Side-chain recognition between a helical minibinder and an EcoRII-type domain

The target was a bacterial protein, or one domain of it, containing the C-terminal domain of the type II restriction endonuclease EcoRII: MEVDNWVKTKDGWLIGISCKRTLRERWKQVSSADSTNLSKFKIKYIYHIITYDEDLSDDKLTLLGGQRHIFFLPDNSRRLEYARNHVGLKDYVKPISELIILLKTEVK

The starting binder had 67 residues: EENIKQLAKALKRLAEQLGKMIEEIEEEAEEEPADDPEDKERLLMNLKQFKAFKKQITEEIDVLAKQ

A model of the two together, with the target as the first chain:
């Protein structure tokens, strides 16, 4: 929705890339991008790069992560470490160093 | 070919956005006489990580340009 950086996957779907310091005021707009709406526009994932990782509460991760949003955090972030050790959150976060490899895999 | 070009373009845009955020973080670190060790440590670690990530992006853009 407010994402203006897009990558087309080999399968013809889109990945949106959002790079922001926080989700703060924008999380309302992000939360309206549920998986049904993403599928309507052939959006596979929204990738978020958040530089202030303390902004990501468990509620934000749970709500958005369940709607095909993935959060890329600094590799040694305490928030990343916490979420990766929590069964309900671990699939929604990834180390930022993995982003390029994932994009290359999706594009081929 | 076309997918590689659009990936490179997206990475360039990401590097630009990240560069702006790095500058903002550096300015905050210079202006704030913070004495909270945890906040200072987190800021410095995050800055280091994002600079490394931006370098990784720039290197990948160069690689993609040769394909």

The binder laid two helices across the site. The first followed the target's strands, past N5, V7, I17 and C19, to the loop residue R21. The second ran from the target's loops around T51 and P74 to a helix presenting I96, L99, I100 and K104. All structures and changes in binding described here were computational predictions, with no laboratory measurement behind them. Each step was compared with the parent sequence, the best design up to that point.

The first step, R13K/E24D/Q49R, was expected to make little difference, and the parent sequence was kept. Lysine 13 preserved the hydrogen bond to the backbone of target D4 but lacked arginine's salt bridge. Arginine 49 stayed against target P74 and exchanged contact with N76 for a hydrogen bond to the D75 backbone, while the shorter acid at 24 lost only a marginal contact. Gains and losses may have cancelled.

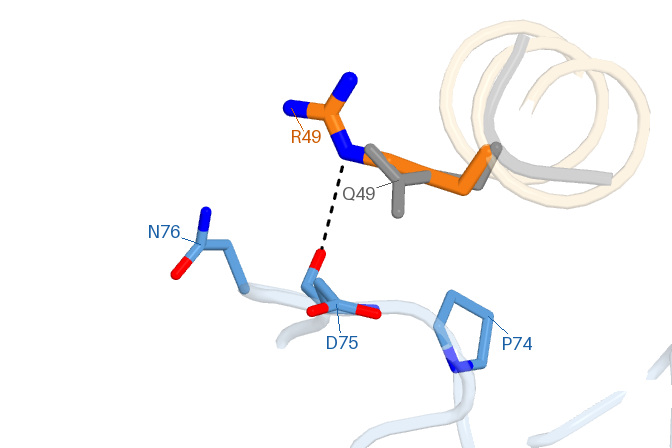
Q49R beside target P74, D75 and N76, with the old side chain in gray, the new one in orange and target residues in blue. Here and below, any dashes link polar atoms that lie close in one sampled model; the description keeps to bonds found in a majority of the models.

R42Y/F53L was expected to help, and it became the parent sequence. Early in the second helix, R42 had formed a salt bridge with target E54. Tyrosine instead lay against target D53, S77 and R78, hydrogen bonding to D53 and the R78 backbone. A ring tipped with a hydroxyl plausibly suited this polar patch by offering both packing and hydrogen bonds. Leucine 53 retained target I96 and L99 but gave up phenylalanine's contacts with I49 and I100. The two contributions were not separated.

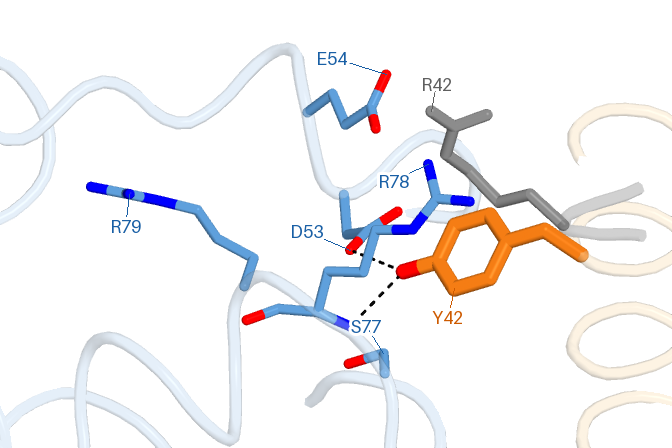
R42Y among target D53, E54, S77, R78 and R79.

Q6M/L7M/L14I, all in the first helix, was also expected to help and was carried forward. Methionine 6 traded glutamine's hydrogen bond to the target K8 backbone for packing on W6, remaining against V7. Methionine 7 added target L103 to leucine's contacts with V7, K104 and V107. Isoleucine 14 kept target I17 but left C19 and I49 for N5. Elsewhere, binder L11 reached target I100, and binder Q17 switched its hydrogen bond from target D4 to N5. Flexible methionines may have fitted this largely nonpolar surface better, though the gain belonged to the whole set.

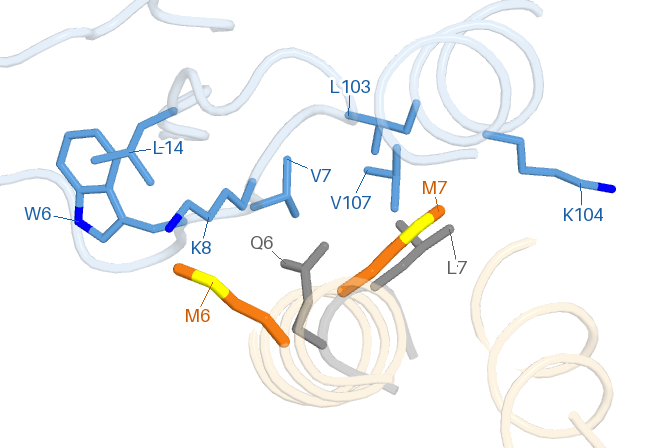
L7M and Q6M with target W6, V7, K8, L14, L103, K104 and V107.

The next step, E27R/N46T, was expected to hurt and was dropped. Position 27 made no lasting contact with either charge, and threonine 46 rested on target P74 as asparagine had. The differences lay in the first helix, where binder L18 lost target C19 and binder M21 lost target R21 and T51, although other contacts formed. The replaced residues' own contacts did not explain the result.

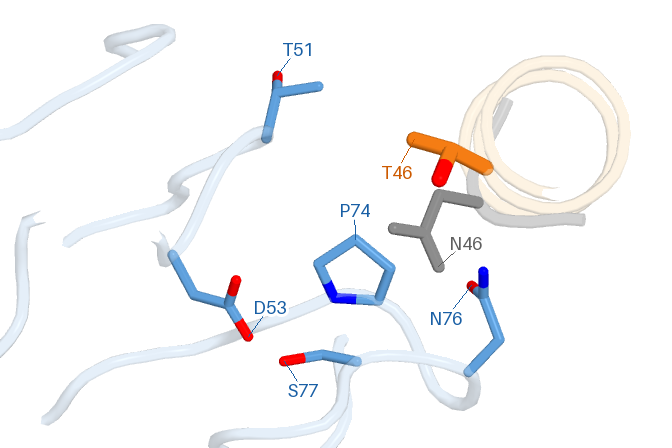
N46T near target T51, D53, P74, N76 and S77.

M45G/N46T/K55Q was likewise expected to hurt. Position 45 only grazed target N76 before and after, position 55 stayed out of contact, and threonine again met target P74. Binder R13 lost its salt bridge to target D4, and binder L18 again left target C19. Glycine tends to destabilize helices and may have added a cost.

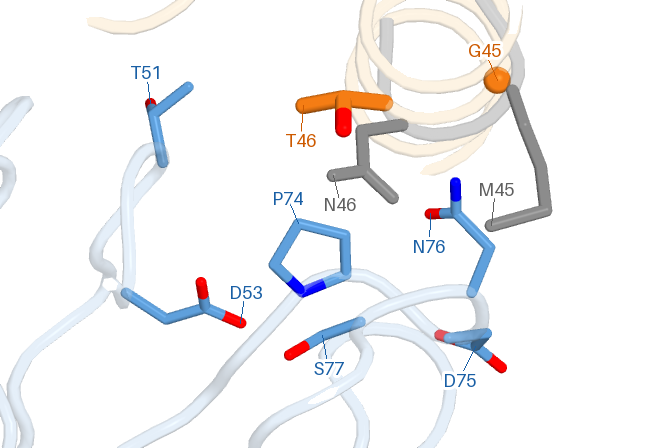
N46T and M45G near target T51, D53, P74, D75, N76 and S77.

With E2F/A29I/N46T, the expected effect was again to hurt binding. Phenylalanine 2 merely brushed target K8, isoleucine 29 found no steady partner, and binder L18 and M21 lost contacts along target C19 to R21. Three unfavorable variants now shared N46T alongside different peripheral replacements. That cast suspicion on threonine, whose branched side chain might have altered how the helices sat, but it was never tried alone.

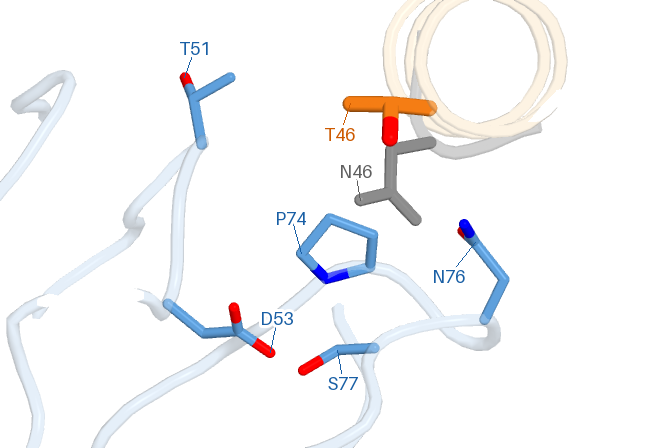
N46T with target T51, D53, P74, N76 and S77.

R13Y/L18F/E38V was expected to hurt considerably. Arginine 13 had held target D4 by a salt bridge and a backbone hydrogen bond; tyrosine abandoned both and lay on target N5, I17 and C19. Phenylalanine 18 reached target I49 and I96 in place of C19, while position 38 remained marginal. Binder M7 and L11 lost target V7 and I100, respectively. The two rings may have displaced the first helix just as it lost a polar anchor that lysine had partly preserved.

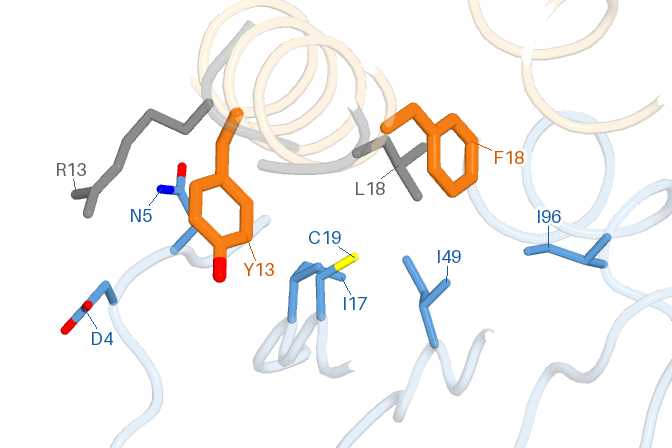
R13Y and L18F with target D4, N5, I17, C19, I49 and I96.

Q56M/K66R was expected to leave binding about the same, so the parent sequence stood. Glutamine 56 had only skimmed target S97 and I100, and methionine skimmed S97 alone. Neither basic residue at 66 engaged the target, so little was at stake at either position.

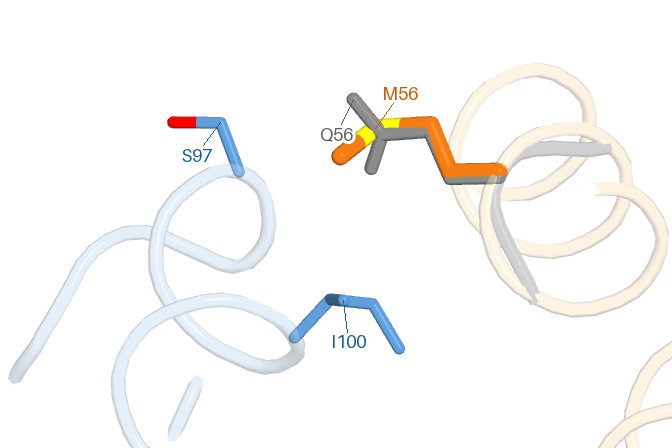
Q56M beside target S97 and I100.

Y42W/F50A was expected to hurt badly. Tryptophan 42 still lay on target R78 but lost tyrosine's hydrogen bonds and its packing on D53 and S77. Phenylalanine 50 had filled the space among target I49, T51, P74 and I96, whereas alanine scarcely reached T51. A polar anchor and a hydrophobic one were removed together, and either could have accounted for much of the loss.

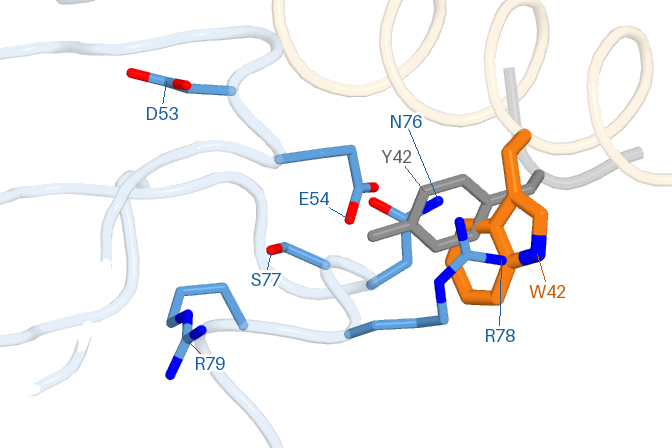
Y42W among target D53, E54, N76, S77, R78 and R79.

E24D/F50M was expected to hurt as well. Methionine 50 kept only target T51 of the ring's partners, and binder Y42 lost its packing on target D53. Aspartate 24 gave up a faint contact with target R21. Since E24D had been part of a neutral step on an earlier parent sequence, F50M was the likelier cause: a flexible nonpolar chain apparently could not stand in for the broad ring.

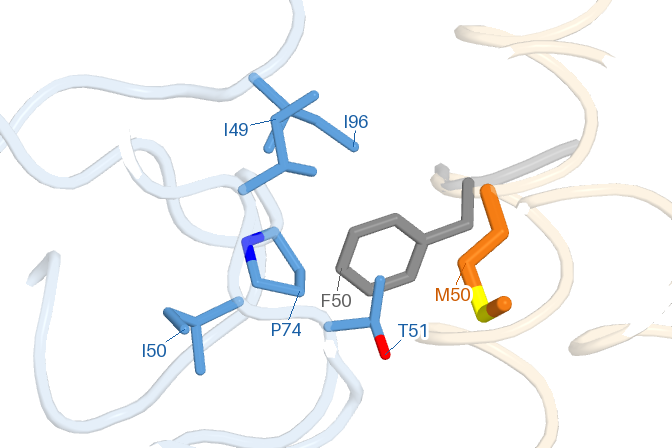
F50M with target I49, I50, T51, P74 and I96.

For N46Y/Q49Y, too, the replacements were expected to hurt. Both tyrosines kept their predecessors' contacts and added more, position 46 with target T51 and the I50 backbone, position 49 with target N76. In the first helix, however, binder L11, L18 and M21 lost target I100, C19 and T51, respectively. Extra bulk on one helix may have unseated the other.

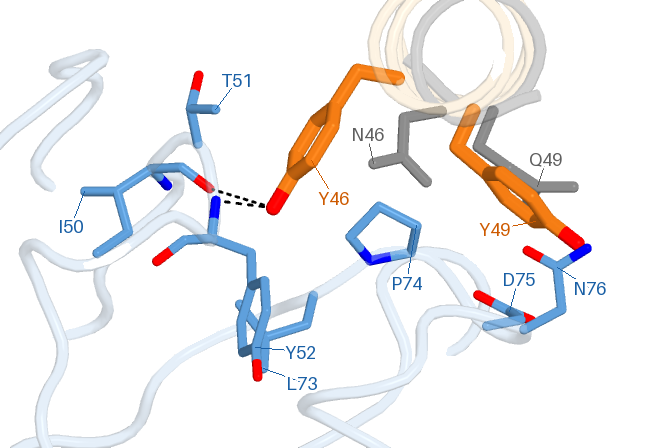
N46Y and Q49Y with target I50, T51, Y52, L73, P74, D75 and N76.

A10K/M21L was expected to hurt severely, and the variant could not be placed reliably on the target. In the parent sequence, alanine 10 sat just off target N5, W6 and V7, where a long charged chain may not have fitted. Methionine 21 stretched across target C19, K20, R21 and T51, a span that branched leucine might not cover. Without a dependable structure, both explanations remained conjecture.

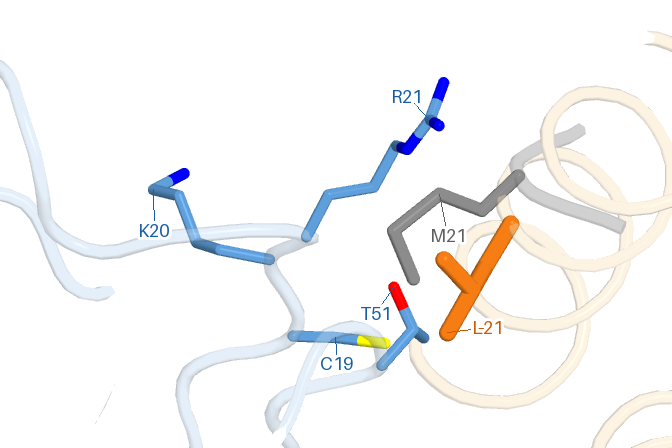
M21L, laid onto the parent sequence's pose, with target C19, K20, R21 and T51.

Q17H/M21E/L53I was expected to hurt. Histidine 17 stayed on target C19 but lost the hydrogen bond to N5. Glutamate 21 retained only target T51 and formed no salt bridge with the basic K20 or R21. Isoleucine 53 kept target I96 but lost L99, and binder F50 left target I49. The loss may have been shared, since all three positions gave something up.

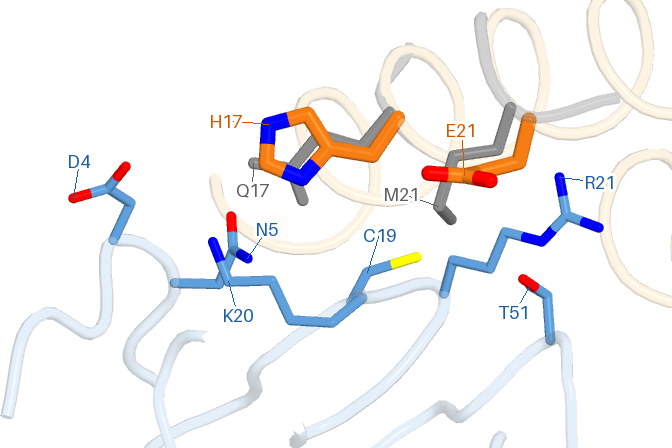
M21E and Q17H with target D4, N5, C19, K20, R21 and T51.

The step Q17E/E38D/Y42H was expected to hurt markedly. Glutamate 17 kept glutamine's contacts but brought a negative charge close to the acidic target D4. Histidine 42 made only glancing contact with target N76 and R78, losing tyrosine's hydrogen bonds, and aspartate 38 fell away from R78. Charge repulsion and the lost anchor were both plausible causes. Neither histidine nor tryptophan had reproduced tyrosine's interactions.

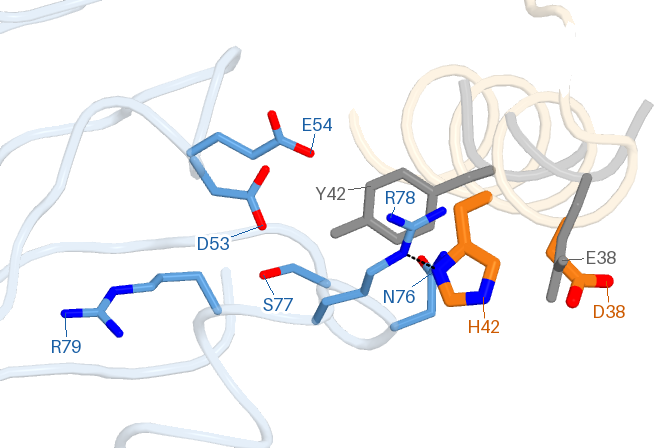
Y42H and E38D with target D53, E54, N76, S77, R78 and R79.

A10S/L53Y/E60V was expected to hurt greatly. Serine 10 gained a hydrogen bond to the target W6 backbone. Tyrosine 53 left target L99, kept I96, and reached P74 and I100 while hydrogen bonding to D75. Valine 60, however, lost the salt bridge to target K104 and the contact with I100. Binder R13 also lost its salt bridge, and binder Y42 its bond to the target R78 backbone. The new hydrogen bonds apparently did not repay those losses.

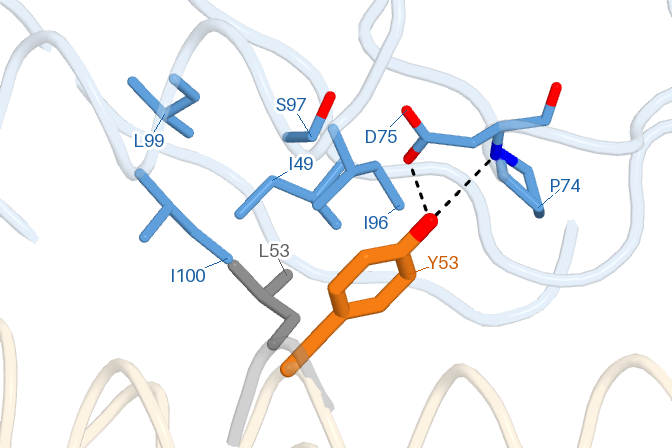
L53Y with target I49, P74, D75, I96, S97, L99 and I100.

M7K/Q67I was expected to hurt sharply, and no trustworthy bound structure emerged. Methionine 7 had nestled among target V7, L103, K104 and V107, whereas terminal glutamine 67 had only brushed target K108. Lysine 7 was therefore the stronger suspect, as it would put a positive charge in a nonpolar cluster beside another lysine.

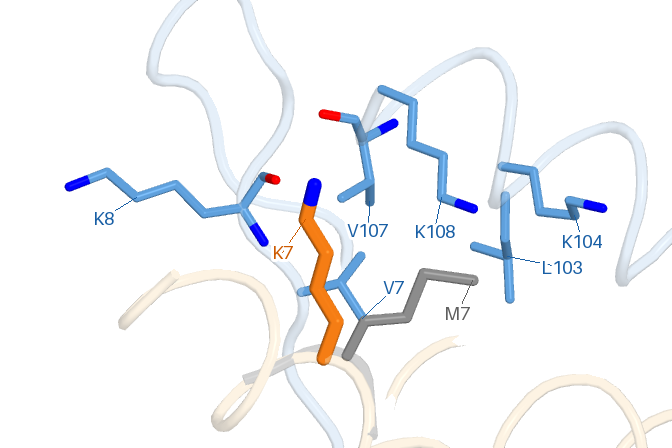
M7K, laid onto the parent sequence's pose, with target V7, K8, L103, K104, V107 and K108.

The best design overall carried Q6M/L7M/L14I/R42Y/F53L. It had a confidently modelled interface and was predicted to bind better than the starting design: EENIKMMAKALKRIAEQLGKMIEEIEEEAEEEPADDPEDKEYLLMNLKQFKALKKQITEEIDVLAKQ

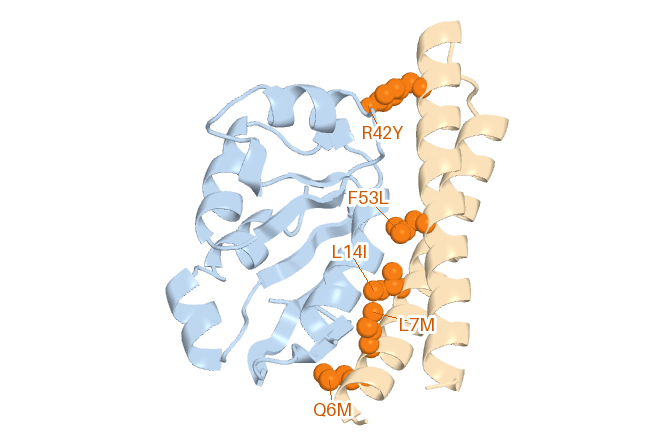
The final complex, with the target in pale blue, the binder in pale orange and side chains that differ from the start as orange spheres.

For this target, the predictions favored a hydrophobic center held by polar anchors, although replacements came in groups and individual roles were inferred. On the binder's first helix, they favored methionines at 6 and 7 against target W6, V7, L103 and V107, a small residue at 10, aliphatic residues at 11, 14 and 18, and methionine at 21 along target C19 to R21. A basic residue at 13 suited target D4, and neutral glutamine at 17 suited target N5.

On the second helix, they favored tyrosine at 42 between target D53 and R78, asparagine at 46 beside target P74, phenylalanine at 50 among target I49, T51, P74 and I96, leucine at 53 against target I96 and L99, and glutamate at 60 opposite target K104. Binder positions 56 and 66 appeared tolerant. The predictions argued against lysine at binder position 7 or 10, an acid next to target D4, shrinking binder F50, and added bulk that gained local contacts while established ones elsewhere were lost.